Client: The target is PTS sugar transporter subunit IIA from Enterococcus: MHCRLFFTVEKLLTFFKEPLFICDQDFETKEEVLHFLCHCINEQYQMPNNFEALVFEREAFFGTDFLPMVAFPHPNVLIGSETVIAVAHLKKPIFWYKQSVRLVFLLVIAEQDHLKAKSLNDHLIKICTSSEKVNELIATNDFITFIHHLKE

The starting design is an 89-residue minibinder: SMSLKAFIIVLILAAQQNQELYNKYSEALKTGVKFVYEQPDDFDVNSPEAQEAIEAAKELIRAIAKYPDDEELLEVLLEFLEAIVKIEQ

In silico complex, binder last:
């Protein structure tokens, strides 16, 4: 019997943190969104001094707005004391790289969680390929309800 | 199950979270990103563009498999192979 580690959706969703669910902010540009999210993470978690620079370097390579209305910025390394996902729930569409987005998932994966990151990415992309589910997430300004929609 | 486009996005995200893979396999990553941005959801799997993206995905999977053995990398490979088999049917 081949024994494998299984990660439940509920366990993966604990990487989302209520203090890192950002709404009610007036952003005009991608850079303002990324700076604000990185700032929020730096205030609450141990991050190397170059954390924000790594996020911007990755975004400059190719943008991360891979699906309609959604972007997935991330540093190009495993980093930080623990895995967290920050969400920018935008009041208006912001042009990212090829399209405008309403949801931004800043994915910060700590080294010990790299296996869970693949399961998390799989789940997030699966949800975000559904325009109906993306519209539900956009319509929600409440963290608890937002997380419930991510459970499917 | 996951569409080929969605699967490639997951591979791009997984590889780009690892600086060594990013640096050594940047051309495969660029090919995958190009496919994701440029091809419609109902793309022709037999097109040159789709075949280039499939080859890039295979290269990324092989690069990921060179890391220490783990069960989740094997699961990603199995899901990709199943997707290829379904597309070819």

What does the site look like?

Consultant: Binder helices 1 and 2 cover a hydrophobic surface formed by target F61, F62, F66, L67 and I125. Polar target residues R58, D65, H74 and N76 offer hydrogen bonds, while target K118 and D122 lie near binder helix 4. All structures and binding effects here are computed and would need experiments to confirm them.

Client: Binder S26 in helix 2 grazes target F61, and E75 in helix 4 forms a salt bridge with target R4. How do you rate S26M with E75H?

Consultant: Very harmful, by prediction, so the start remains the current lead. No reliable pose emerges. Losing the salt bridge or crowding target F61 could be responsible.

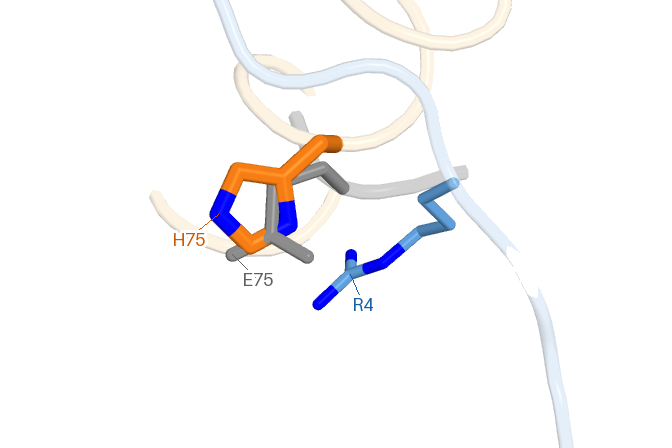
E75H is overlaid on the earlier pose near target R4, with the old side chain gray, the new one orange and the target blue. Only one of the repeated predictions is pictured each time, with dashes for its possible hydrogen bonds; the text counts only contacts that most of the models share.

Client: Binder Q16 in helix 1 hydrogen-bonds to target R58 and H74, and V76 in helix 4 brushes target K118. Does Q16S with V76E cost us any binding?

Consultant: No, predicted binding improves greatly, making this the current lead. Serine keeps both hydrogen bonds, and glutamate just reaches target M1. Binder I12, Q17 and L29 gain packing against target F62, H74 and F61 respectively. The shorter serine may let the helices settle closer, though neither mutation can be credited alone.

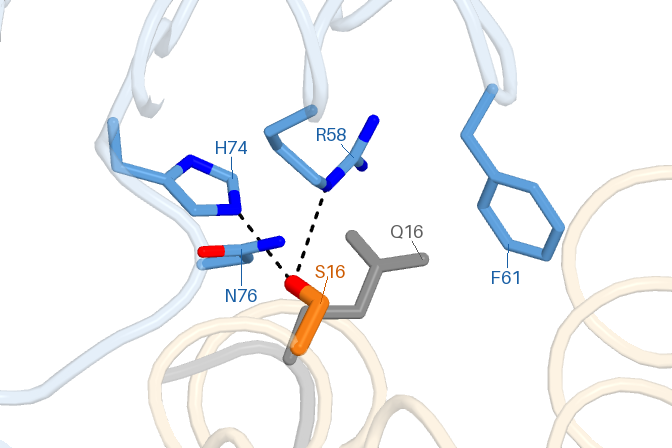
Q16S is shown with target R58, F61, H74 and N76.

Client: In helix 2, binder Y22 rests against target R58, F61 and N76. Binder Y37 hydrogen-bonds to target G63 and D65 and lies against F66, Y97 and K98. How does Y22F with Y37K affect the bound state?

Consultant: It is predicted to be destabilised, so neither is kept. Phenylalanine preserves the packing at 22. Lysine forms a salt bridge with target D65 but loses G63 and K98, suggesting that a charge pair cannot replace tyrosine's ring and hydroxyl.

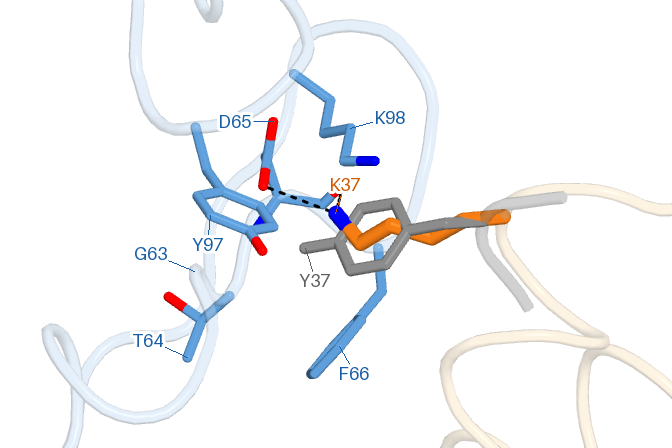
Y37K is shown with target G63, D65, F66, Y97 and K98.

Client: Binder Q17 in helix 1 touches target H74 and shares a backbone hydrogen bond with target L78. Rate Q17S.

Consultant: Neutral, most likely, in the prediction, and the current lead stays. Serine makes backbone bonds with target V77 and L78. Main-chain pairing probably matters more here than the side chain.

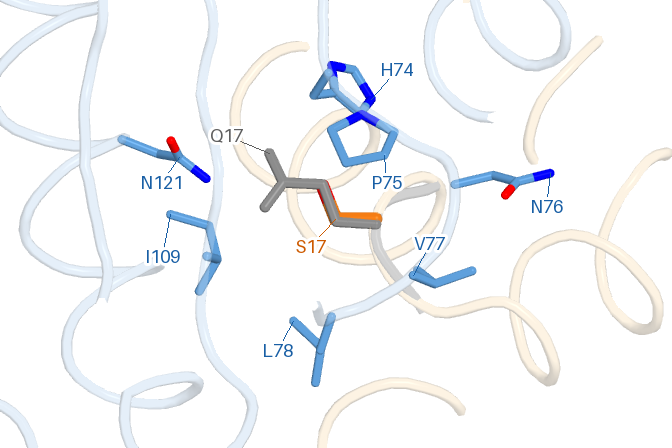
Q17S is shown with target H74, V77 and L78.

Client: Binder I9 in helix 1 nestles against target F66, L67 and I125, and binder loop residue D70 pairs with target R4. Does I9A with D70E cost anything?

Consultant: Yes, predicted binding falls, and the variant is dropped. Alanine reaches only target F66, while glutamate gives up the salt bridge and skims target L115. Either the reduced hydrophobic packing or the lost charge pair could explain it.

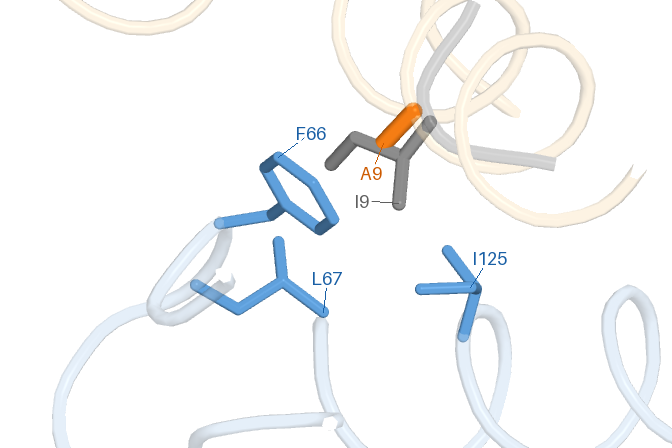
I9A is shown with target F66, L67 and I125.

Client: Binder V36 in helix 2 leans on target F66, beside binder Y37 and its network around target D65. What does V36M with Y37S do to the bound state?

Consultant: The modelled complex is destabilised, so the current lead stands. Methionine still meets target F66, but serine retains only a faint contact with target K98. Both variants that remove this tyrosine fare worse, which points to its importance without isolating it.

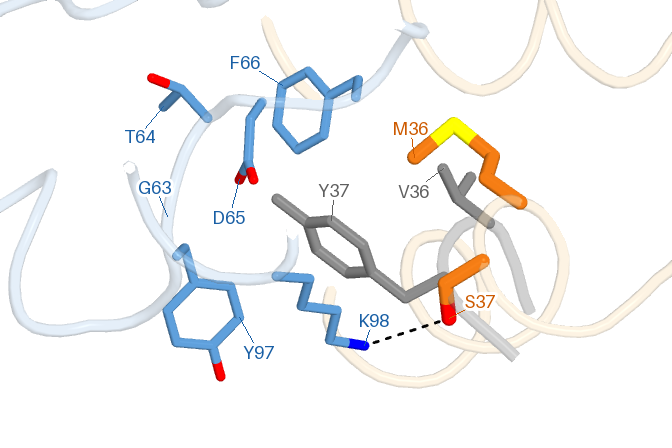
Y37S and V36M are shown with target G63, D65, F66, Y97 and K98.

Client: Binder P68 in helix 3 hardly reaches target H114. How would you rate P68N?

Consultant: Beneficial, according to the prediction, and it joins the current lead. Asparagine hydrogen-bonds to target H114 and packs against L115. Its amide probably turns a passing contact into a useful one, offering polar groups that proline's side chain lacks.

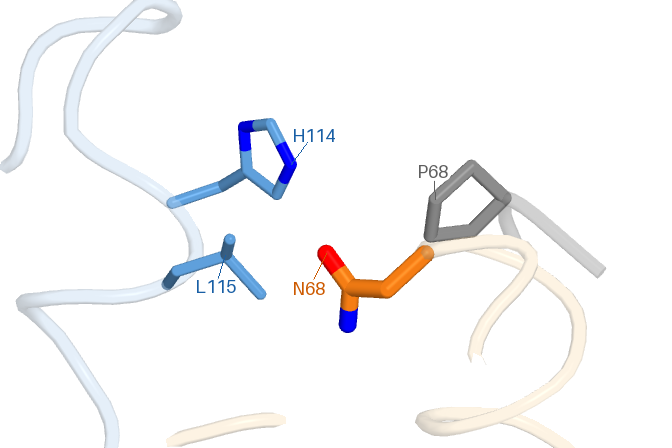
P68N is shown with target H114 and L115.

Client: Binder V10 in helix 1 sits against target N121, D122 and I125, and binder S16 bonds to target R58 and H74. Is there a cost to V10E with S16A?

Consultant: Yes, a large predicted loss of binding, so both are discarded. Glutamate pairs with target K118 but sits beside the negative D122 and loses I125. Alanine cannot make serine's hydrogen bonds. Repulsion and lost contacts plausibly outweigh the new salt bridge.

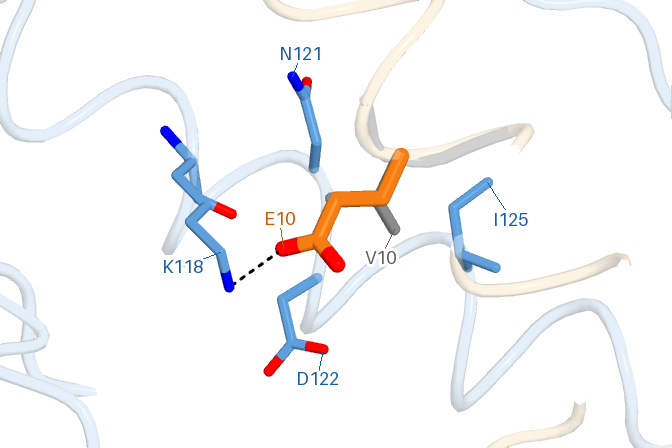
V10E is shown with target K118, N121, D122 and I125.

Client: Binder L13 in helix 1 fits among target F66, L107, N121 and I125. How would you characterise the impact of L13W?

Consultant: The computed bound state is strongly destabilised, so leucine stays. Tryptophan reaches target F72 and L124 and hydrogen-bonds to H74, but binder Q17 loses its backbone bonds to target V77 and L78. The bulky ring seems to gain its own contacts by prising a neighbouring segment away.

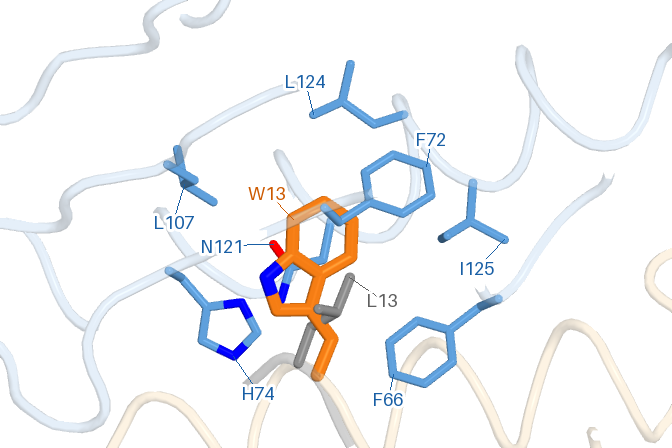
L13W is shown with target F66, F72, H74, L107, N121, L124 and I125.

Client: Binder I9 contacts target F66, L67 and I125, and V33 in helix 2 contacts target F62. Rate I9K with V33R.

Consultant: Severely harmful to expected binding, and neither is retained. The binder has no dependable placement, so its contacts cannot be read. Both mutations put long, charged chains against hydrophobic surface, where shedding their water is probably costly.

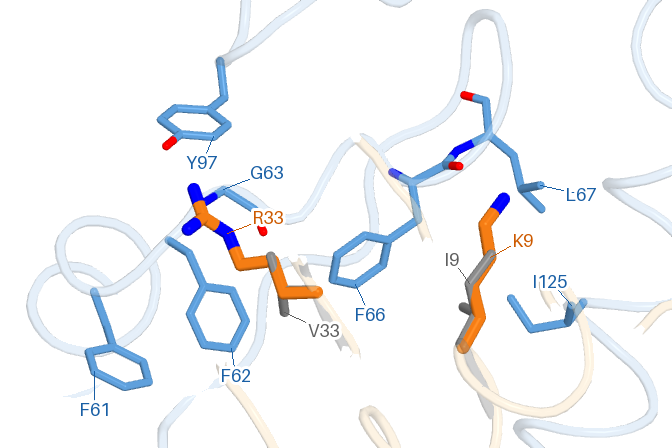
I9K and V33R are overlaid on the earlier pose near target F62, F66, L67 and I125.

Client: Binder F80 in helix 4 makes no consistent contact with the target. Does F80M cost us anything?

Consultant: No cost; predicted binding holds, and the current lead is unchanged. Methionine finds no lasting partner either, so the interface probably registers little of this hydrophobic swap.

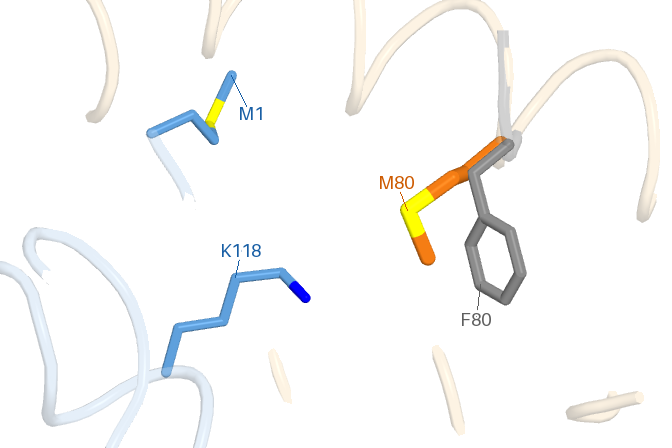
F80M is shown with target M1 and K118.

Client: Binder V36 rests on target F66. What is the impact of V36I on the bound state?

Consultant: It is essentially unaltered in the model, so valine remains. Isoleucine meets the same ring, although binder N68 slips off target L115. Either branched hydrophobic side chain appears adequate.

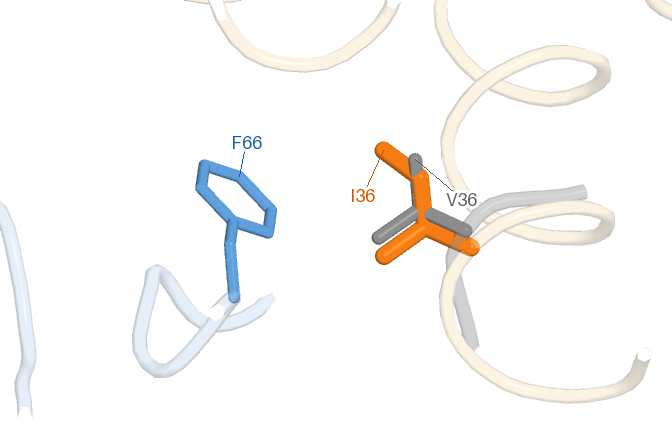
V36I is shown with target F66.

Client: Binder S16 hydrogen-bonds to target R58 and H74, and binder N68 to target H114. How do you rate S16V with N68W?

Consultant: Harmful, the prediction suggests, so both are set aside. Valine packs against target R58, F62 and H74, and tryptophan against target L78, E111 and H114. Both positions lose their hydrogen bonds, and the added packing apparently fails to compensate.

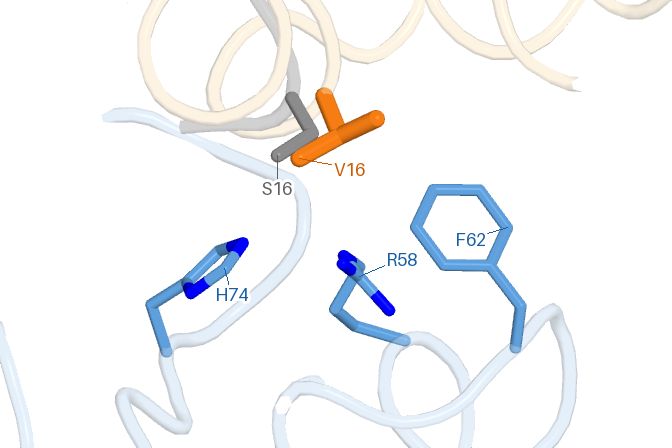
S16V is shown with target R58, F62 and H74.

Client: Binder V33 touches target F62, while binder F80 has no regular partner. Do we lose binding with V33A and F80R?

Consultant: No, the variant gains predicted binding and becomes the current lead. Alanine still touches target F62. Arginine forms a salt bridge with target D122, despite lying near the positive K118. That lysine also gains a salt bridge with binder E76 and packing from binder L73. Better charge pairing along helix 4 is a plausible cause, though V33A may contribute.

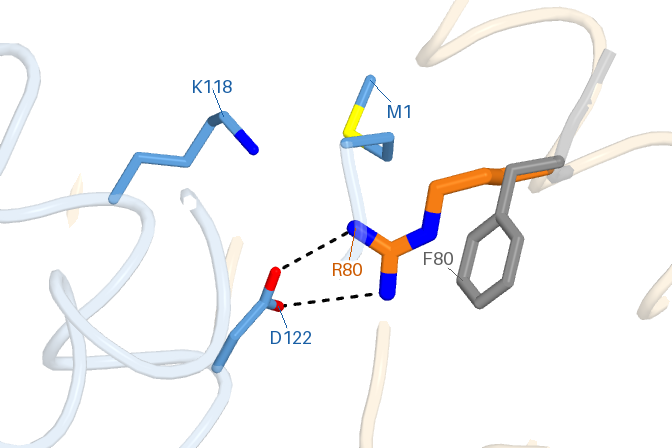
F80R is shown with target M1, K118 and D122.

Client: Binder A14 in helix 1 only brushes target N121. How does the bound state respond to A14Q?

Consultant: Its predicted stability is about the same, so alanine stays. Glutamine hydrogen-bonds to target H114, N121 and the backbone of K118, and its neighbours add packing. The contacts do not explain why no gain follows.

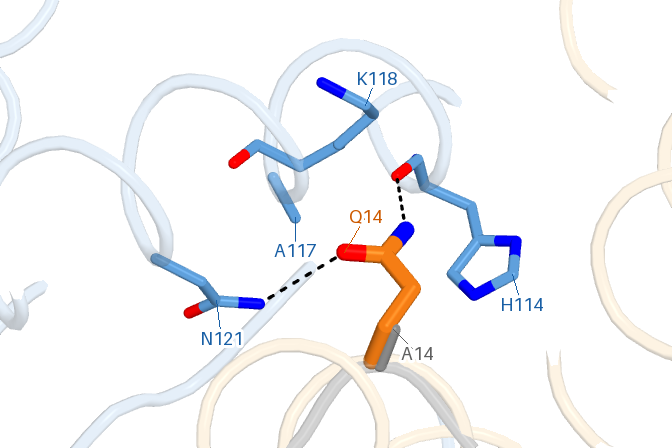
A14Q is shown with target H114, A117, K118 and N121.

Client: Binder Q19 in helix 2 shares a backbone bond with target N76 and touches V77, and binder V36 meets target F66. Rate Q19V with V36K.

Consultant: Very harmful to modelled binding, leaving the current lead in place. No trustworthy pose results. Lysine may be poorly tolerated against target F66, or valine's branching may disturb the backbone pairing at 19; the effects cannot be separated.

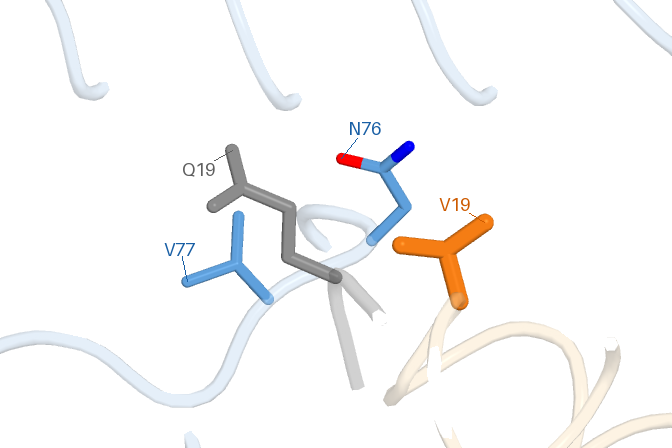
Q19V is shown with target N76 and V77.

Client: Which design comes out best overall?

Consultant: The one carrying Q16S, V33A, P68N, V76E and F80R. It is predicted to bind far better than the start, with a confidently modelled interface: SMSLKAFIIVLILAASQNQELYNKYSEALKTGAKFVYEQPDDFDVNSPEAQEAIEAAKELIRAIAKYNDDEELLEELLERLEAIVKIEQ

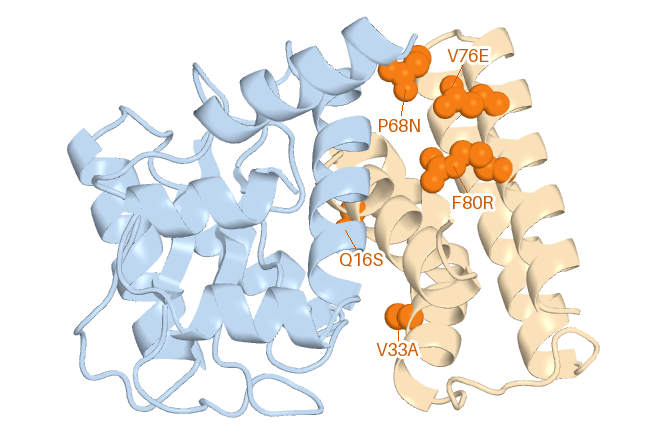
The final complex shows the target in pale blue and the binder in pale orange, with side chains that differ from the start as orange spheres.

Client: So what does this target want from a binder?

Consultant: The predictions favour medium-sized hydrophobic side chains at binder positions 9, 10 and 13, around target I125, and valine or isoleucine at 36 against target F66. Binder I12, Y22 and L29 help cover target F61 and F62, and alanine suffices at 33.

Around that core, they favour serine at binder 16 for target R58 and H74, tyrosine at 37 for the target loop around D65, and asparagine at 68 for target H114. Binder 17 and 19 supply backbone bonds to target N76 through L78. On helix 4, the preferred design sets an acid at 76 against target K118 and a base at 80 against target D122.

They disfavour charges at binder 9, 10, 33 and 36, tryptophan at 13, and loss of the hydrogen-bonding groups at 16, 37 and 68, although most of that evidence comes from paired mutations. Extra contacts alone do not ensure better predicted binding, especially when they displace the backbone pairing.